User: What surface does this 90-residue minibinder cover on its target, a signal-transduction protein from Oleiphilus messinensis?

Target sequence, possibly a single domain: MANAIDVMNTNLVTAHPGEPVALVCRTMTECNVGAVLLVENESLVGIFTERDLLNNVIAPGLNPKSVSVGSVATANPKVVKPTQSITECVKILREQGFRHLPVVEEGKPVGIITTQDFLHFTPDENEQVGDAFKRSQQTDEEGFDPYEYLGSGGVGLPRC

Starting binder: GGYDEYIEIFQEAIEELKDILDSIDEMGEDEYTAYMLKYAMILIEFDDEDGDEFDDDDELRELMEEMLELLAEIIEMYERMMEMRLELRQ

The two are predicted to dock like this:
């Protein structure tokens, strides 16, 4: 019924794979995004995330001024077409263990979907999720203090 | 001077990262992203400016490694939390 085009964010943050990591990180910070789509000749060629930054740049001690973002990014990420059903998008997000899903038409990125786009919980549902999550991290204690409502009211910031 | 300043910066960041880890299940994605980028940039800027000068210092290196471990744990727990939330939404 609903498709990727109906939920995707179209304000894309992109970079060329030849750009230094330092420059891309400043863009990520300025736009407050956890992922940047790598585009070469109008085609999507990769994705660079805060996980890639930590694992592939900072932890190995690479110099972000001299390392190209393309050399440390996730190449050939899974993508969907704008006509992909929401059910299939959710399935791909669950299976890949990766919370960003580019939407691509004829090789060109036209949108991005995140796991957060499918999370709209009531306060009671958020408490249940929080309790289950804390139990998965703990043996015997429950967390039930007030916490922010998640998945309602548009939790994502406008990018740039 | 500069050495003492880095020790303070890393110690404060470690305490803030521990607080983030304790409250990760209450954190929205925009706030999470801002924190992760903030602390990643602290490490990048240290390495860029003064990292070679202090390479063989055990205390500073241990603090940096603790920051890296906390950042990695926070990312893993946030991704796990988001996966759990998506599972409940079936």
């Amino acid at each position: 019924m609903a498709n990727a085009i109906d939920v995707m964010n179209t304000n894309l943050v992109t970079a060329h794979p030849g750009e230094p990591v330092a420059l891309v990180c400043r863009t990520m910070t300025e736009c407050n995004v956890g992922a940047v789509l790598l585009v070469e000749n109008e085609s999507l060629v990769g994705i660079f995330t805060e996980r890639d930054l930590l694992n592939n740049v900072i932890a190995p001690g690479l110099n972000p001024k001299s390392v190209s973002v393309g050399s440390v990014a996730t190449a050939n990420p899974k993508v969907v077409k704008p006509t992909q059903s929401i059910t299939e998008c959710v399935k791909i997000l669950r299976e890949q263990g990766f919370r960003h899903l580019p939407v691509v038409e004829e090789g060109k990125p036209v949108g991005i979907i995140t796991t957060q786009d499918f999370l709209h919980f009531t306060p009671d549902e958020n408490e249940q999720v929080g309790d289950a999550f804390k139990r998965s991290q703990q043996t015997d204690e429950e967390g039930f203090d007030p916490y922010e409502y998640l998945g309602s009211g548009g939790v994502g910031l406008p990018r740039c | 001077g500069g050495y003492d300043e880095y020790i303070e910066i890393f110690q404060e960041a470690i305490e803030e990262l521990k607080d983030i880890l304790d409250s990760i299940d209450e954190m929205g994605e925009d706030e999470y992203t801002a924190y992760m980028l903030k602390y990643a940039m602290i490490l990048i800027e240290f390495d860029d400016e003064d990292g070679d000068e202090f390479d063989d210092d055990d205390e500073l290196r241990e603090l940096m490694e603790e920051m890296l471990e906390l950042l990695a744990e926070i990312i893993e727990m946030y991704e796990r939390m988001m996966e759990m939330r998506l599972e409940l939404r079936q």

Reply: It covers several target helices and their neighboring loops, mostly with its own second and third helices. The target offers one hydrophobic patch around L53, L54 and I58 and another around V90 and L119, with the positively charged R51, R94 and R99 also in the interface. No binder here has been made or tested, so all structures and binding effects are predictions.

User: If you tried L to V at position 71 in the binder, what outcome would you anticipate?

Reply: A decline in predicted binding. Binder L71, in the third helix, rests against target L54. Valine still touches it, but the backbone hydrogen bonds from binder D30 and A34 to target N32 disappear, as does the contact between binder L68 and target I58. The shorter side chain may seat the binder less well, and leucine stays.

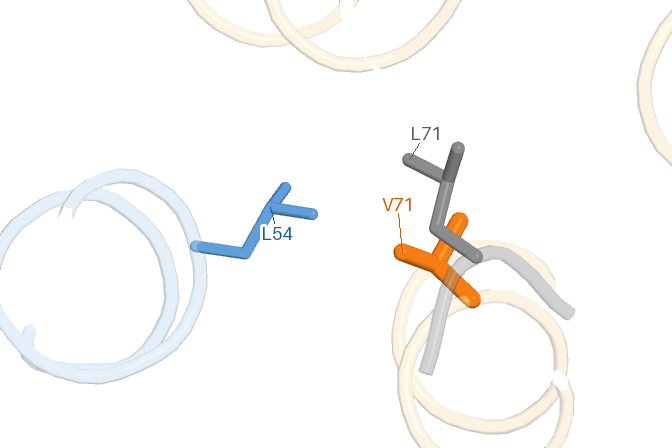
L to V at binder position 71, with the old side chain gray, the new one orange and target L54 blue. Dashes in these pictures mark polar contacts in a single prediction; a bond that most other predictions lack is treated as absent in the text.

User: Would the variant with L to F at position 86 bind better or worse than the starting design?

Reply: Worse, according to the prediction. Binder L86, late in the third helix, nestles among target V90, L93, R94 and T115. Phenylalanine reaches target F118 and L119 too, but the backbone hydrogen bonds to target N32 are lost. Making room for the ring may disturb the fit elsewhere.

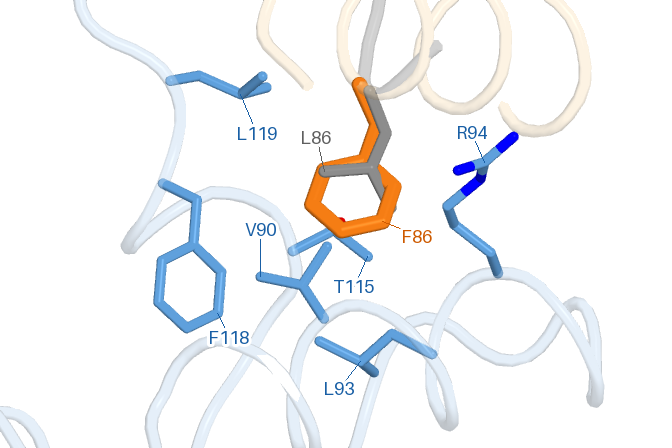
L to F at binder position 86, among target V90, L93, R94, T115, F118 and L119.

User: How would E to Y at position 26 change the interaction?

Reply: It likely wouldn't change the modelled binding. Binder E26, in the first helix, has no lasting target partner. Tyrosine meets target E127, while binder I24 and M77 lose touch with target F133 and Q137, respectively. Gains and losses may cancel, and the mutation is not kept.

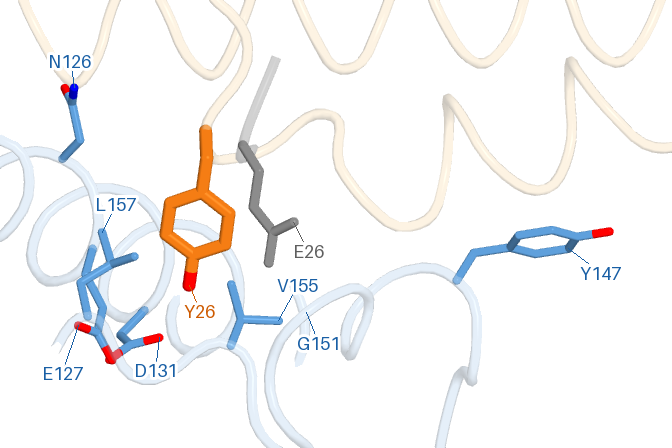
E to Y at binder position 26, with target residues including N126, E127 and D131.

User: Report the expected outcome of L to K at position 71.

Reply: Binding is expected to be severely impaired relative to the start. Leucine lies against target L54, whereas the lysine variant cannot be placed reliably, so its contacts are unknown. A plausible cause is the cost of burying a charge against a hydrophobic patch.

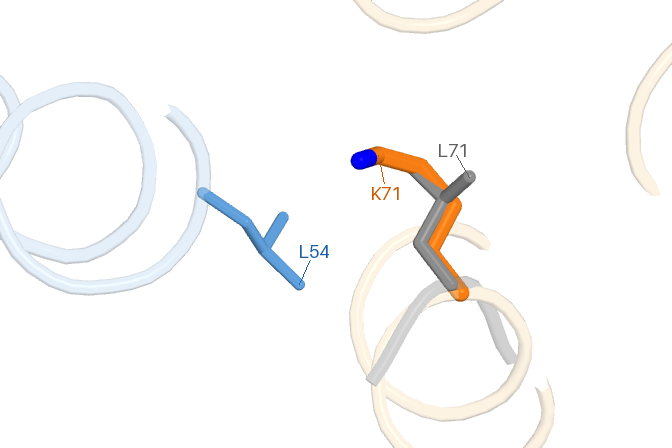
L to K at binder position 71, overlaid on the earlier pose beside target L54.

User: What would you anticipate from Y to W at position 78?

Reply: A predicted decline. Binder Y78, in the third helix, leans on target R99, and tryptophan does the same. The contacts don't explain the loss. The starting design remains the current lead.

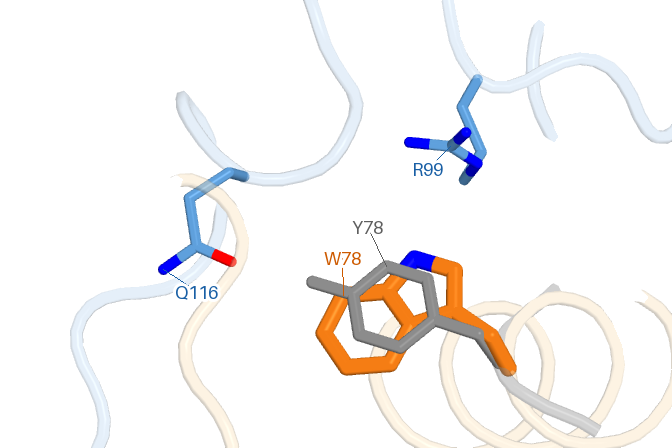
Y to W at binder position 78, beside target R99 and Q116.

User: Would a variant combining D to A at position 22, D to Y at position 47 and L to T at position 68 bind better or worse?

Reply: Better, by the prediction, and it becomes the current lead. Binder position 22, in the first helix, has no stable target contact either way. In the second helix, Y47 reaches target P64 where aspartate had no steady partner. In the third, T68 keeps leucine's contacts with target I58 and A59.

The binder also shifts, bringing its I44 against target C25 and its I75 against target E50, while its D25 gives up a salt bridge with target K134. Since the mutations arrive together, none can take the credit alone.

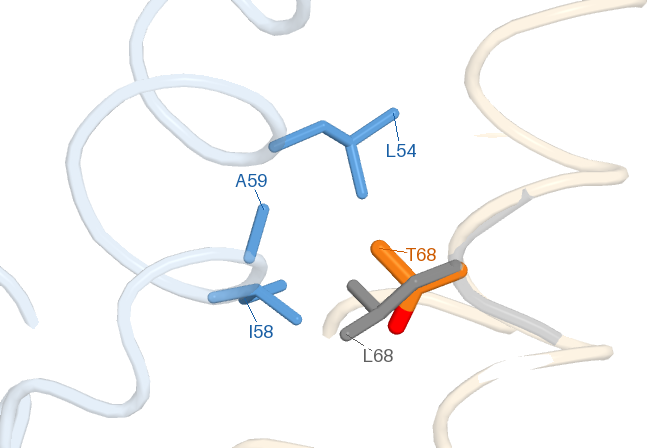
L to T at binder position 68 near target L54, I58 and A59, with the old binder overlaid on the new pose.

User: How would L to V at position 37 affect the interaction?

Reply: It is predicted to weaken it. Binder L37, in the second helix, sits against target M28. Valine touches both M28 and T29, but the binder moves, separating its L43 from target I58 and its T68 from target A59. Those hydrophobic losses may outweigh the restored salt bridge to target K134, and leucine stays.

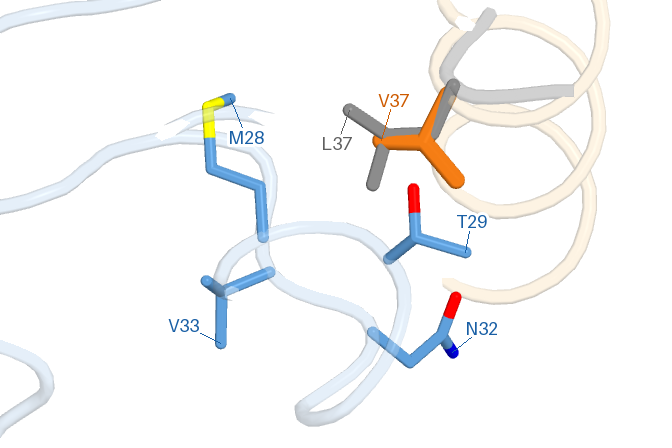
L to V at binder position 37 near target M28, T29, N32 and V33, with the old binder overlaid on the new pose.

User: Give the expected outcome of D to G at position 48, relative to the current lead.

Reply: Predicted binding improves, so this mutation is carried forward. Binder D48, in the second helix, forms a salt bridge with target K65, while glycine only grazes target N63, P64 and K65. Elsewhere, binder I44 trades target C25 for I58, binder Y32 meets target E50, and binder Y47 leaves target P64. Removing the side chain may let the helix settle more comfortably beside this target loop.

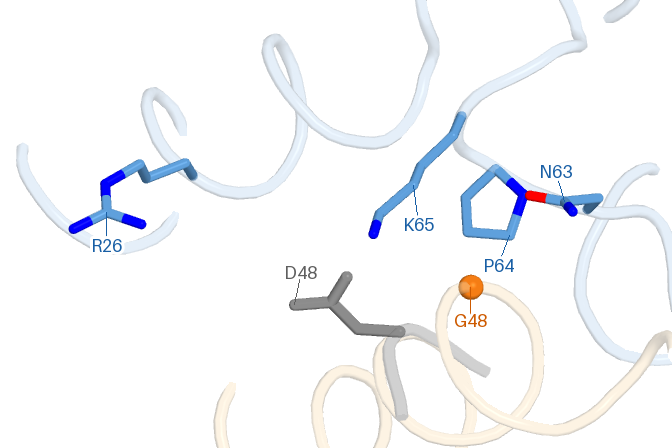
D to G at binder position 48, with target R26, N63, P64 and K65.

User: If you tried D to E at position 52, what would you expect?

Reply: Essentially no change in computed binding. Either acid at this second-helix position hydrogen bonds to target N63, so the extra length seems to add little. The current lead keeps aspartate.

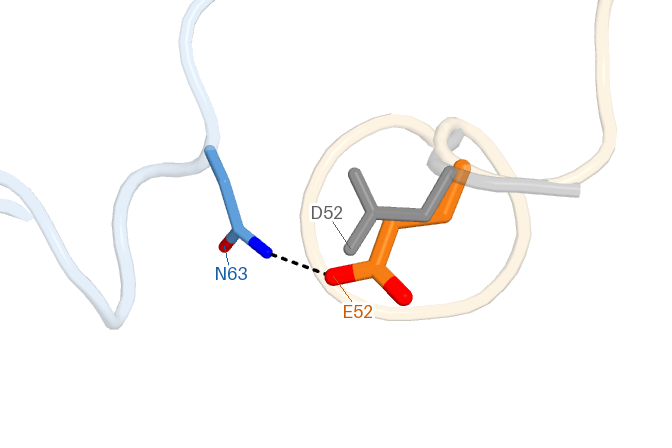
D to E at binder position 52, beside target N63.

User: Would the variant with E to S at position 83 bind the target more or less tightly than the current lead?

Reply: Neither; the prediction is about the same. Binder E83, in the third helix, only brushes target R94, whereas serine hydrogen bonds to its backbone. The pose shifts, and binder E87 loses its salt bridge with that arginine. One polar interaction may simply replace another, and serine is not adopted.

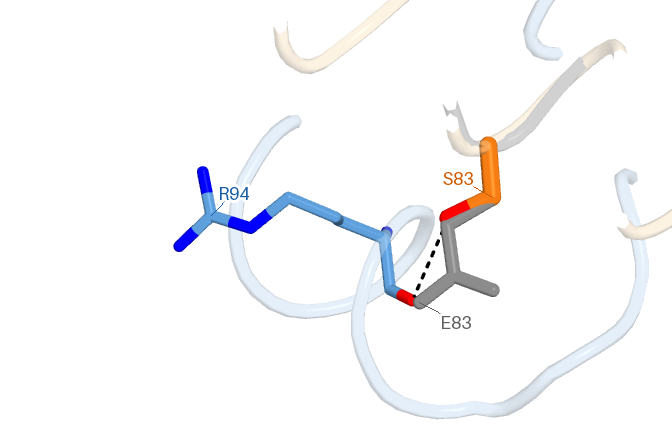
E to S at binder position 83 beside target R94, with the old binder overlaid on the new pose.

User: How would I to L at position 75 change the interaction?

Reply: It would strengthen it in the model, making this variant the current lead. Binder I75, in the third helix, contacts target R51 and L54, and leucine extends to E50 as well. Binder E79 gains a salt bridge with target R51 and no longer sits close to the negative charge of target E50. Moving the side chain's branch point may thus improve both packing and nearby charge pairing.

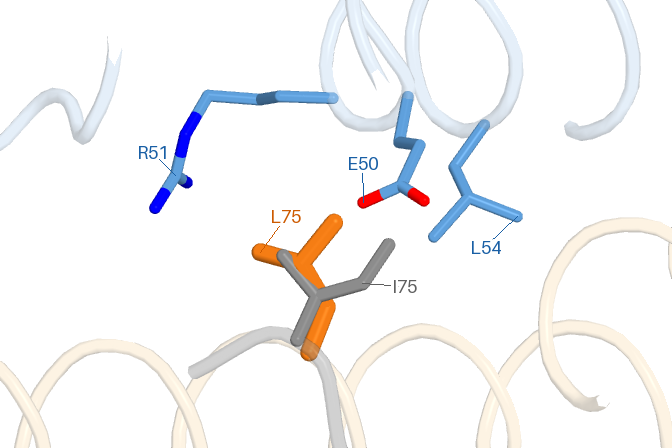
I to L at binder position 75, against target E50, R51 and L54.

User: Report the expected result of I to L at position 44.

Reply: Predicted binding is comparable to the current lead, which keeps isoleucine. Binder I44, in the second helix, fits against target L53, I58 and P64. Leucine adds target C25, but binder L43, E49 and D52 lose their respective links to target I58, K65 and N63, perhaps offsetting the gain.

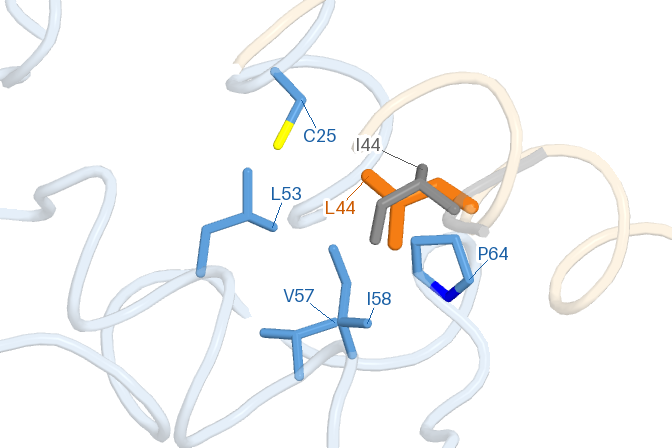
I to L at binder position 44, among target C25, L53, V57, I58 and P64.

User: What outcome would you anticipate for R to F at position 89?

Reply: Essentially no predicted change. Binder R89, at the end of the third helix, hydrogen bonds to the backbone of target L119 and F121. Phenylalanine's side chain cannot do this and merely skims that region. New contacts elsewhere, including binder M77 with target F133, may compensate. Arginine stays.

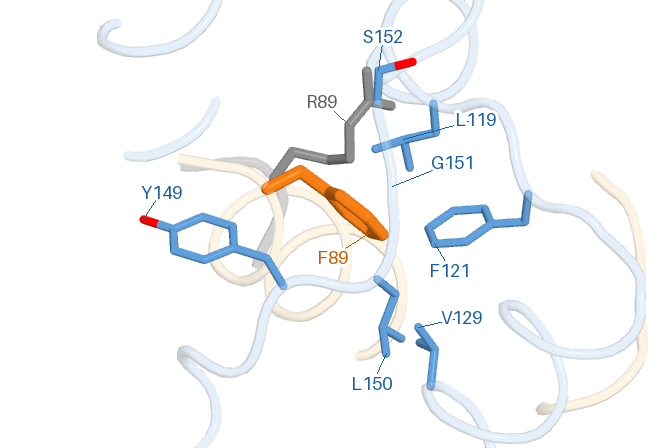
R to F at binder position 89 near target L119, F121, L150 and S152, with the old binder overlaid on the new pose.

User: Would the variant with E to D at position 79 bind better or worse than the current lead?

Reply: About equally well, as modelled, so it is not kept. Binder E79 forms a salt bridge with target R51 and lies against target R99. Aspartate forms salt bridges with both, suggesting that either acid suits this positive pocket.

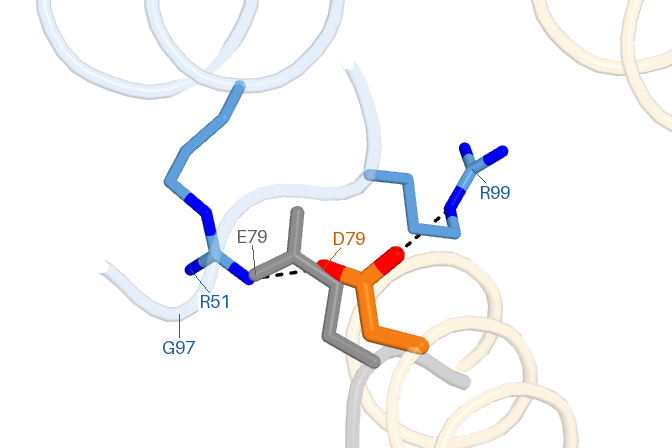
E to D at binder position 79, with target R51, G97 and R99.

User: How would G to D at position 28, E to Q at position 29 and M to L at position 82 together change the interaction?

Reply: They likely wouldn't change predicted binding. Binder position 28, in a loop, has no consistent target partner before or after. In the second helix, Q29 exchanges glutamate's salt bridge with target R99 for a hydrogen bond to target T114. In the third, L82 retains methionine's contacts with target R99 and T115 but misses Q116 and L119. Individual effects could be masking one another, and the set is left out.

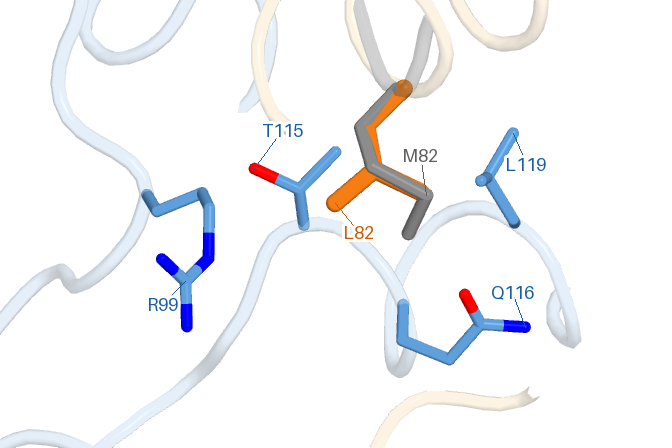
M to L at binder position 82, among target R99, T115, Q116 and L119.

User: What is the expected outcome of E to Q at position 29 alone?

Reply: Computed binding is comparable to the current lead. The binder again swaps its salt bridge with target R99 for a hydrogen bond to target T114, while staying against target Q116. The exchange appears roughly even, and glutamate stays.

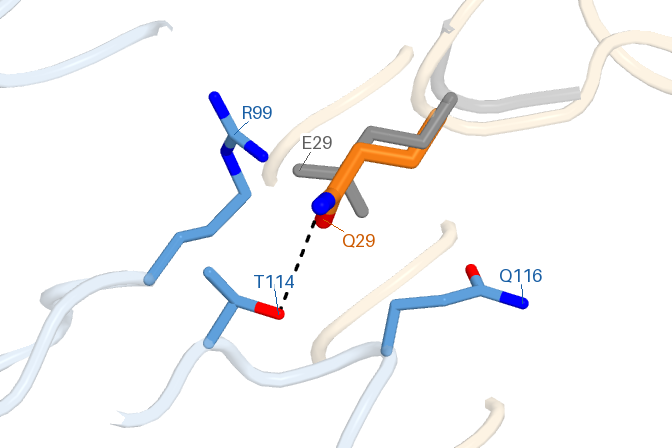
E to Q at binder position 29, beside target R99, T114 and Q116.

User: Which design is best overall, and what does this target want from a binder?

Reply: The best predicted binder is: GGYDEYIEIFQEAIEELKDILASIDEMGEDEYTAYMLKYAMILIEFYGEDGDEFDDDDELRELMEEMTELLAEILEMYERMMEMRLELRQ

It carries D to A at position 22, D to Y at position 47, D to G at position 48, L to T at position 68 and I to L at position 75. It is predicted to bind far better than the start, with a confidently modelled interface.

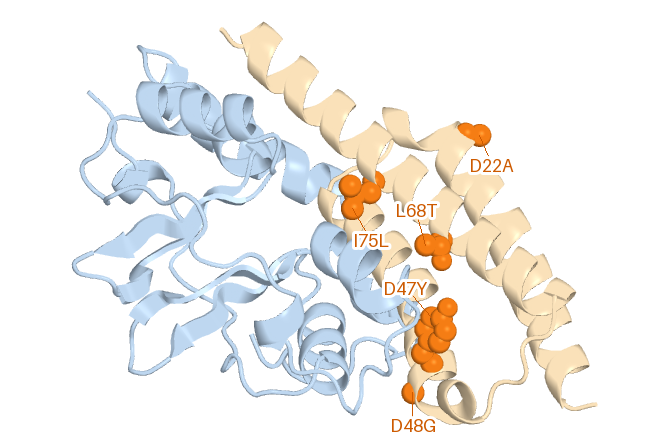
The final complex, with the target pale blue, the binder pale orange and side chains that differ from the start as orange spheres.

The predictions favor aliphatic side chains on the target's hydrophobic patches: binder L37 on target M28, binder L71 and L75 on target L54, and binder L86 near target V90 and L119. Isoleucine or leucine serves at binder position 44, against target L53, I58 and P64. They also favor glycine at binder position 48, tyrosine at 78, and A22, Y47 and T68 as a group.

Polar positions look more tolerant. Either acid works at binder position 79, facing target R51 and R99, or at 52, facing target N63, and position 29 accepts glutamate or glutamine.

The predictions argue against valine at binder position 37 or 71, tryptophan at 78, phenylalanine at 86 and especially lysine at 71. They suggest preserving the backbone hydrogen bonds to target N32, and weighing any new local contact against what it displaces elsewhere.